The target is an HTH luxR-type domain-containing protein from Actinomycetes: MTVLDIRIHEGPDPRLSAREIEVLTTWLVSDSKSEASRALYLSMGTVNTHLSRIRAKYSAVGRTAPTKAALLARALQDGFIDIDDL

The starting binder is an antibody Fv: VH: EVQLVQSGAEVKKPGESLKISCKGSGYNVNFKDIGWVRQMPGKGLEWMGDIYPRDSETTYSEKFKVQVTISADKSISTAYLQWSSLKASDTAMYYCARFKKLPALGYYGPISYWGQGTLVTVSS VL: DIVMTQTPLSLSVTPGQPASISCRSSQSLVASGGKNLLHWYLQKPGQSPQLLIYKASNRASGVPDRFSGSGSGTDFTLKISRVEAEDVGVYYCSQSLQDPITFGQGTKVEIK

This is the structural model for those sequences.
């Protein structure tokens, strides 16, 4: 088996809503949660609530994402963003 | 590997309809924006419009708003550019483009990937 | 629409010599967070465009380090430290701050 034969799994879809994808991608591209909060017109608490729900959805399909780095990896795997977006 | 594969070159007559395609692979096309760019022979690049295939939300530049239809079939990861009645002035190379809108931040990311292009020739 | 103006429109370079391309926008390309939404693309002969530099100064994956971008606000520069035969083509700057995305006119780079 070569490295080219190792496929990136299209693992189970966490089924994020359009709003959840917007919150996730805005936060991942932002320099801080504060920047994301202002851009989204949401309180920091509401941003955190969305992120908790997003993490729960990934966990429910066995693709846990407990850290920002793990969430970034998931967003890249699922194609929500590219590295050039950061 | 992300790829955008476009349908083949077309030779058409004025008044005919045409639908060209852009199929994404190596990522889920439903989560990224797909744009269309025109390049007339010997000319520069012009943004035509874009679609978010997940919800078919579509935006057109004012110049192209009534001239083309942009659509997508998310079940096969494909975006389309369509004319109901071609004109000779539609002769051009057409590229699809993968990018990301970040509306909350108020801007778009760069075009990360381009299709190989579809040459459309419209002549009598 | 944001107008993008490139200079020069044509550039003929001896192999191994530097090249510099200027791009000016009709308004500032600085977004919230301080990012400059200016990108550079190269279209080699017979090929589709490819991303070279994003957000003014970041090289895209696989782009050699002889390419560099600089500038902020309304004035941006792409430099090629030593032009090679494979660098021939048309270079476009582009802004993604506002809809519609707009491109400069292009700068054709040729080898003498």

The site includes a hydrophobic helical face (I21, T25, T26, V29), the nearby A39 and L40, and an acidic C-terminal stretch (D82, D84, D85). The heavy chain (HC) reaches these through CDR-H1 and CDR-H3, while the light chain (LC) meets D31 and the target's last few residues. Binder positions are marked HC or LC, unmarked residues are the target's, and numbering is sequential along each chain. All structures and outcomes here are computed, not measured, so real binding may differ.

Here's my read on HC K100N: a predicted loss in affinity. The CDR-H3 lysine lies against T25 and D85, and with asparagine the binder has no reliable placement. The shorter, neutral side chain probably cannot span that gap.

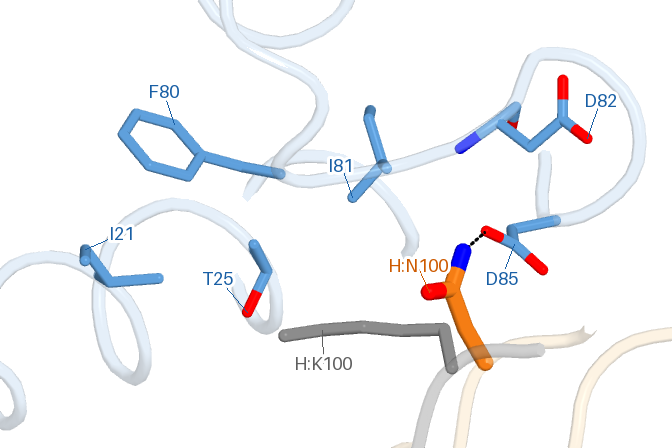
HC K100N near T25 and D85, with the old side chain gray, the new one orange and target residues blue. These views use one predicted model apiece and draw its polar contacts as dashes; the discussion ignores those that don't recur across predictions.

The HC A104V variant is predicted to bind far less strongly. Alanine nestles among T26, A39 and L40, whereas valine leaves the docking uncertain. Its branch next to the backbone may fit poorly here.

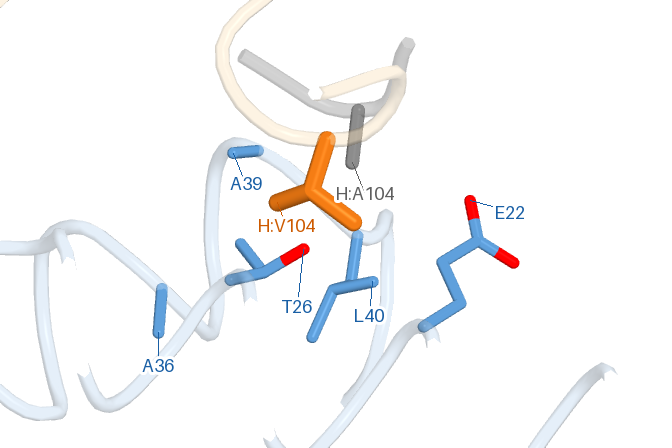
HC A104V overlaid on the earlier design's pose, with T26, A39 and L40.

Once HC L102T is made, the modelled interaction is badly undermined. Leucine covers V29, and threonine yields no convincing complex, which suggests that this spot needs a larger, more hydrophobic side chain.

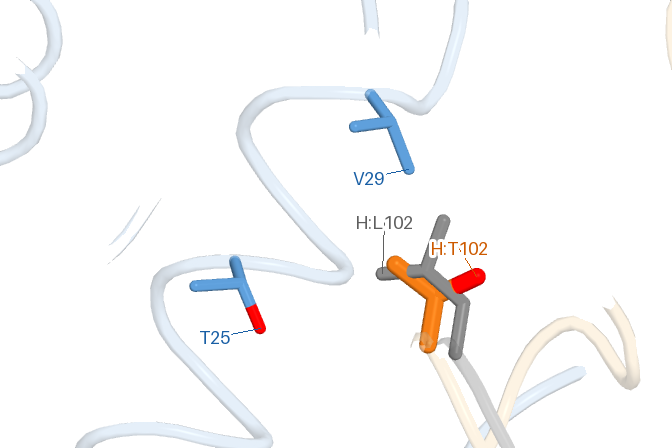
HC L102T beside T25 and V29.

My read on LC K55W is a large loss in predicted affinity. This CDR-L2 lysine hydrogen-bonds to the backbone of D85 and L86. Tryptophan gives no dependable binding mode, plausibly because a bulky neutral ring suits the acidic chain end poorly.

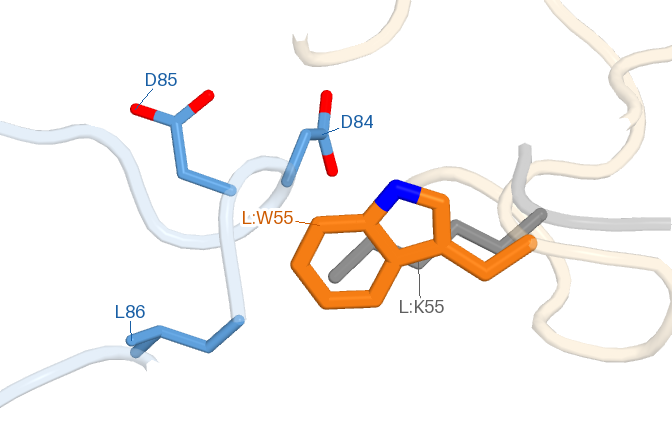
LC K55W with D84, D85 and L86.

The HC N30G + HC A104P + LC G33S variant is expected to bind much more weakly. Beforehand, HC N30 has no lasting contact, HC A104 meets T26, A39 and L40, and LC G33 grazes D31 and E35. The new complex is too uncertain to interpret, and no single mutation can be blamed.

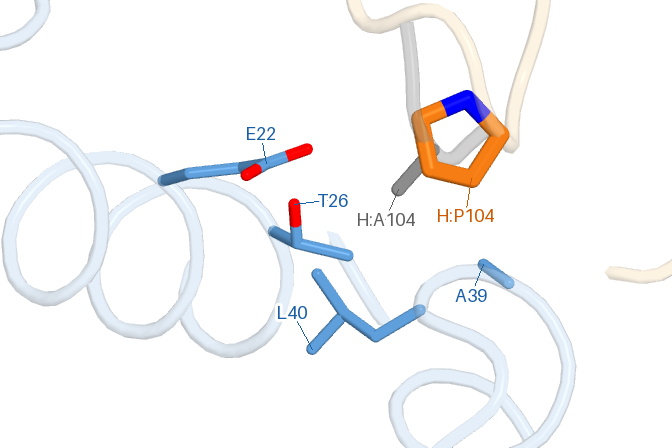
HC A104P among E22, T26, A39 and L40.

Once LC Y54R is made, the predicted interaction is strengthened. The framework tyrosine only rests against D84. Arginine keeps that contact and adds a salt bridge to D84 and a hydrogen bond to the L86 backbone, so charge pairing likely explains the gain. HC K32 also shifts its packing from G79 to F80, I81 and D82. This becomes the best design so far.

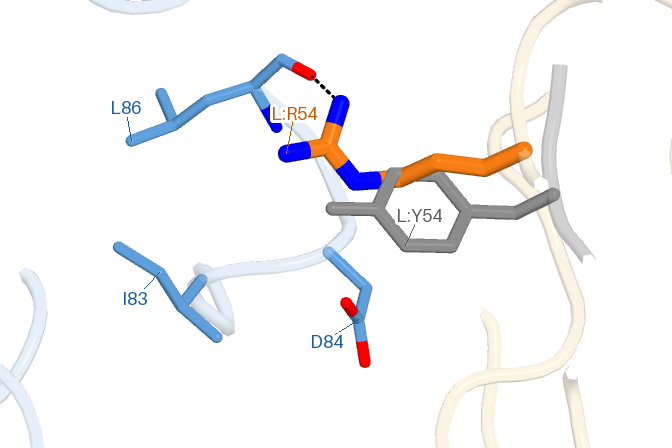
LC Y54R with I83, D84 and L86.

Here's my read on HC Y27K + HC N28Y + HC L102V: a steep drop in predicted affinity. In the best design so far, HC Y27 lies on I8 and E10, HC N28 hydrogen-bonds to the D78 backbone, and HC L102 covers V29. The variant cannot be placed reliably, and any of these replacements could be responsible.

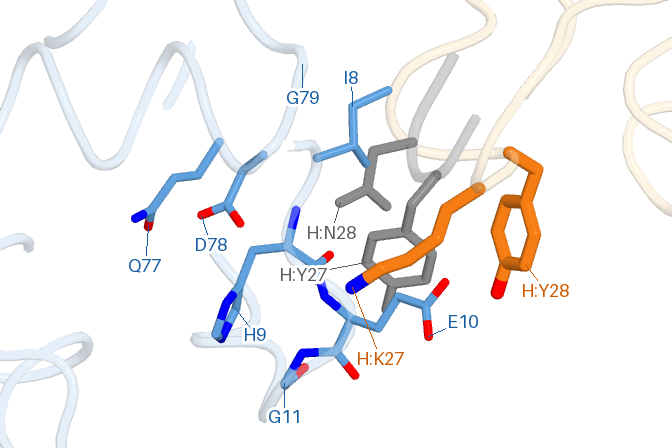
HC Y27K + HC N28Y overlaid on the earlier design's pose, near I8, E10 and D78.

The HC K32F variant is predicted to bind far less strongly. In CDR-H1, phenylalanine still touches I81 and D82 but gives up F80 and the salt bridges to D82 and D85. The binder shifts, taking HC K100 off T25 and moving HC S112 from D82 to D84. In this background, the lysine seems to anchor the pose.

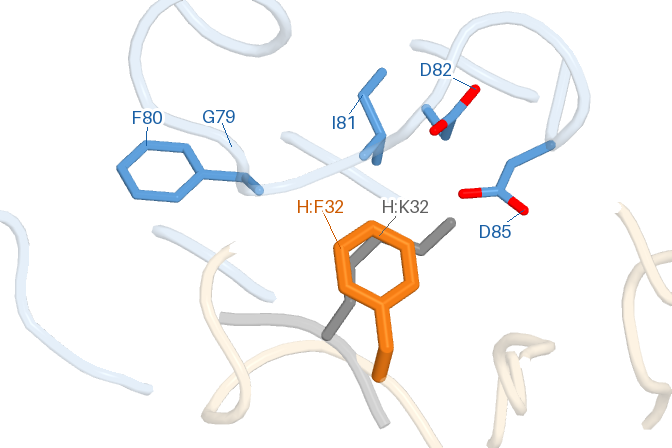
HC K32F with F80, I81, D82 and D85.

Once HC Y27H + HC Y107G + LC K35N is made, the computed interaction is severely weakened. HC Y27 ordinarily contacts I8 and E10, HC Y107 brushes V29, and LC K35 forms salt bridges with D31 and E35. No trustworthy pose emerges. The lost charge may matter, but its effect is not isolated.

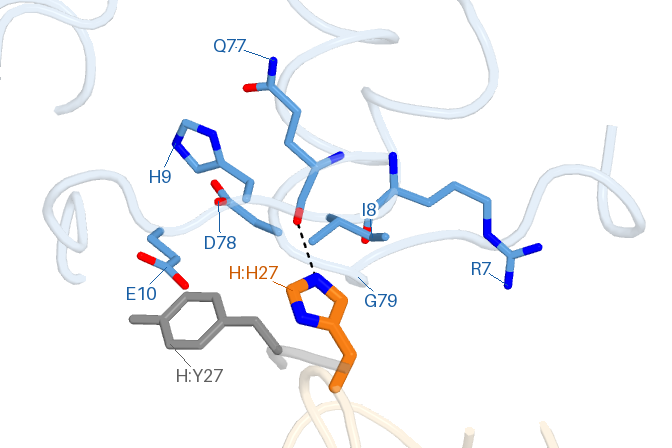
HC Y27H near I8, H9 and E10.

I read HC G26K + HC K32L + HC S112F as a large predicted loss in affinity. HC G26 has no stable contact, but the other replacements remove the charge that pairs with D82 and D85 and a hydroxyl that bonds to D82. The docking becomes uncertain, perhaps because D82 loses polar partners.

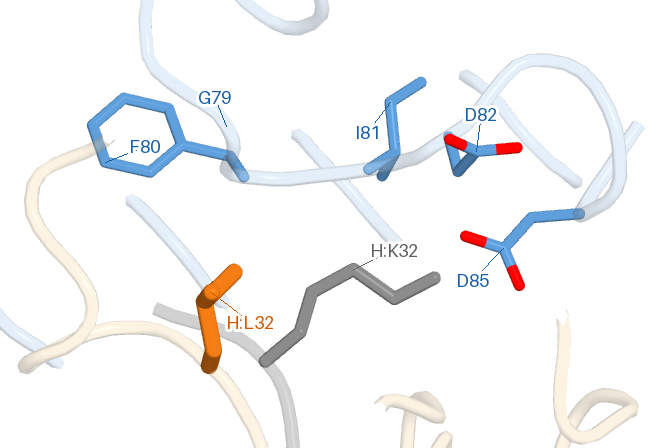
HC K32L with I81, D82 and D85.

The HC K32F + HC D33S + HC L102F variant is predicted to bind more strongly. HC F32 again forfeits the salt bridges, and HC position 33 has no steady contact before or after. HC F102, however, reaches beyond V29 to I81 and D85. HC K100 gains a hydrogen bond to the F80 backbone, HC S112 switches from D82 to D84, and HC L105 leaves V29. Since HC K32F alone does badly, one or both companions must compensate, and the contacts point toward HC F102. All three mutations carry forward.

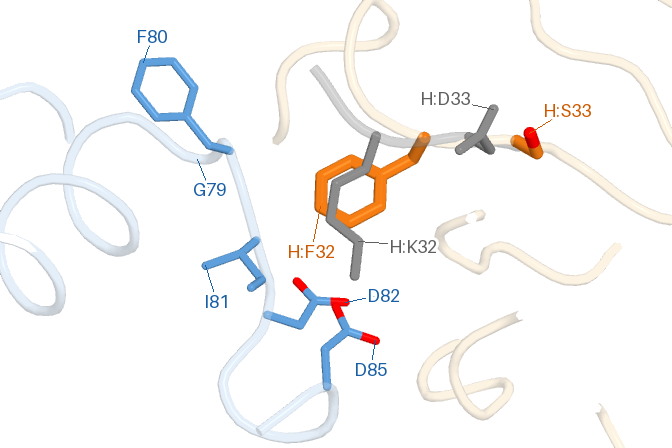
HC K32F + HC D33S near F80, I81 and D82.

Once HC P110K is made, the modelled interaction is sharply undermined. Lysine retains proline's contact with D84 and adds salt bridges to D82 and D85, but HC S112 and LC L51 both lose hold of D84. Proline may shape CDR-H3 in a way worth more than the extra charge.

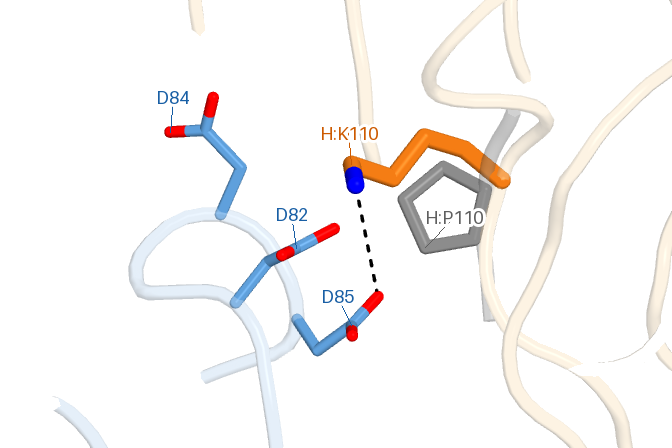
HC P110K with D82, D84 and D85.

Here's my read on HC F32Y + HC A104R + HC Y108F: a loss in predicted affinity. HC Y32 adds hydrogen bonds to D82 and the backbone of G79 and I81, while HC position 108 still has no steady contact. HC R104 keeps A39 and L40 and pairs with E22, but comes close to R19. That repulsion may help outweigh the new bonds.

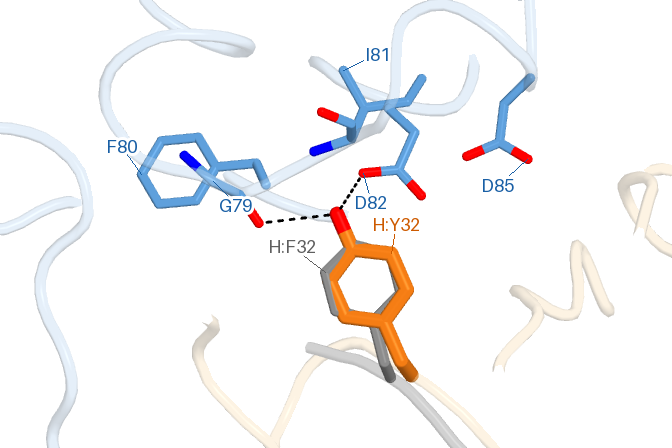
HC F32Y with G79, I81 and D82.

The HC F32K + HC F102L + LC R54Y variant is expected to bind far less strongly. These reversions leave HC D33S as the only change from the start. HC L102 makes no lasting contact, LC Y54 lacks arginine's polar bonds to D84 and L86, and HC K32 meets G79 and I81 without recovering its salt bridges. The serine alone apparently cannot sustain the gains.

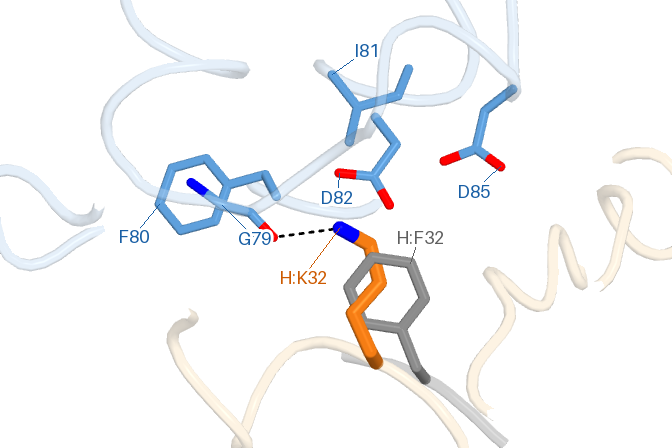
HC F32K with G79, I81 and D82.

Once HC A104P is made, the predicted interaction is strengthened. Proline keeps alanine's contacts with A39 and L40, adds E22, and may stiffen the loop. Its earlier failure in a combination could reflect the accompanying mutations or the different background. This becomes the best design so far.

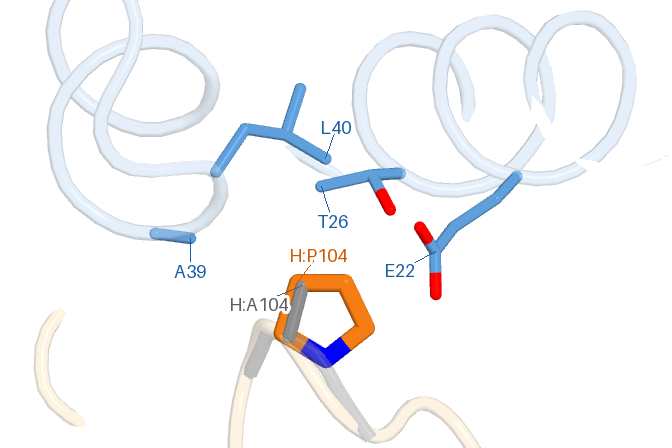
HC A104P with E22, T26, A39 and L40.

My read on HC L105T + LC K35Y + LC R54Y is a large drop in predicted affinity. It replaces the leucine lying across T26, E35 and A39, the lysine bonded to D31 and the V29 backbone, and the arginine holding D84 and L86. No reliable complex results. Losing both positive charges probably hurts, though the causes cannot be separated.

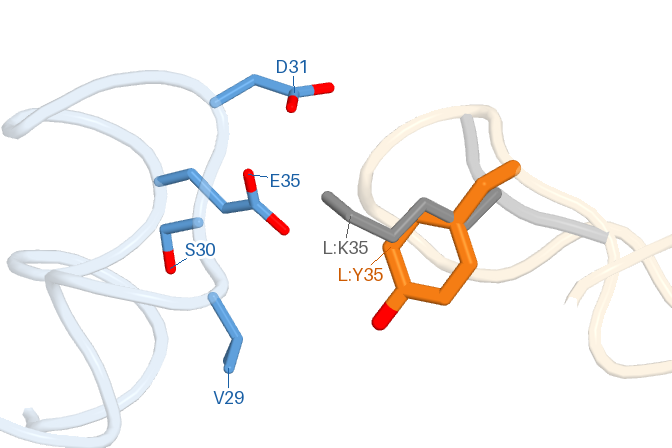
LC K35Y overlaid on the earlier design's pose, with V29, D31 and E35.

The HC S33W + HC F102Y + HC P104R variant is predicted to bind much less strongly. HC W33, like the serine, finds no steady partner. HC Y102 gains a hydrogen bond to D85 but loses I81, and HC R104 again pairs with E22 close to R19. HC L105 also leaves A39, and LC K55 releases the D85 backbone. Lost packing and charge repulsion are both plausible causes.

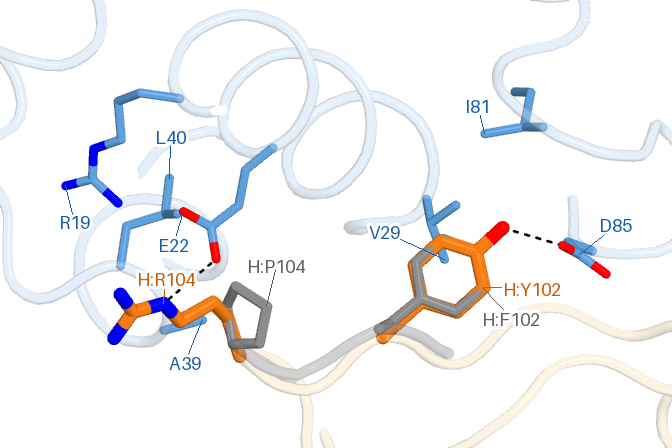
HC P104R + HC F102Y with R19, E22, V29, I81 and D85.

The best design overall carries HC K32F + HC D33S + HC L102F + HC A104P + LC Y54R. Its interface is confidently modelled, and it is predicted to bind far better than the start.

Its sequence is: VH: EVQLVQSGAEVKKPGESLKISCKGSGYNVNFFSIGWVRQMPGKGLEWMGDIYPRDSETTYSEKFKVQVTISADKSISTAYLQWSSLKASDTAMYYCARFKKFPPLGYYGPISYWGQGTLVTVSS VL: DIVMTQTPLSLSVTPGQPASISCRSSQSLVASGGKNLLHWYLQKPGQSPQLLIRKASNRASGVPDRFSGSGSGTDFTLKISRVEAEDVGVYYCSQSLQDPITFGQGTKVEIK

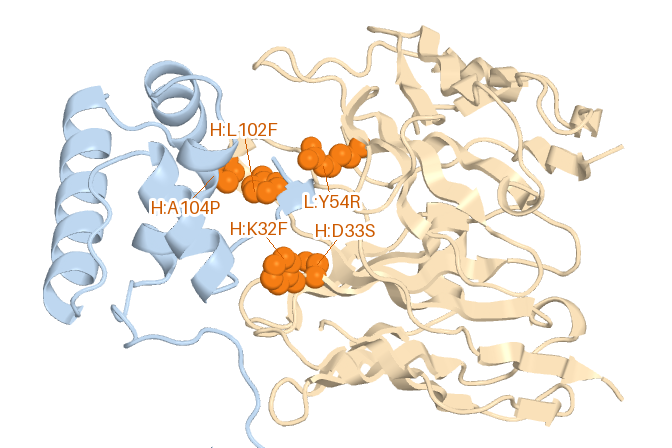
The final complex, with the target pale blue, the binder pale orange and side chains changed from the start as orange spheres.

The predictions favor a binder that covers the helical face with nonpolar side chains: HC F31 on I21 and F80, a large hydrophobe such as HC F102 across V29, I81 and D85, compact HC P104 against E22, A39 and L40, and HC L105 over T26, E35 and A39. HC F32, on I81 and D82, is supported only alongside HC S33 and HC F102.

Around that core, they favor long basic side chains: HC R98 at D82, HC K100 between T25 and the F80 backbone, LC K35 at D31, and LC R54 with LC K55 at the C-terminus. HC P110, HC S112 and LC L51 complete the grip on D84.

They argue against shrinking HC position 102, placing valine or arginine at HC position 104, and neutralizing the LC's basic contacts. They also disfavor adding salt bridges at the cost of existing packing, as with HC P110K.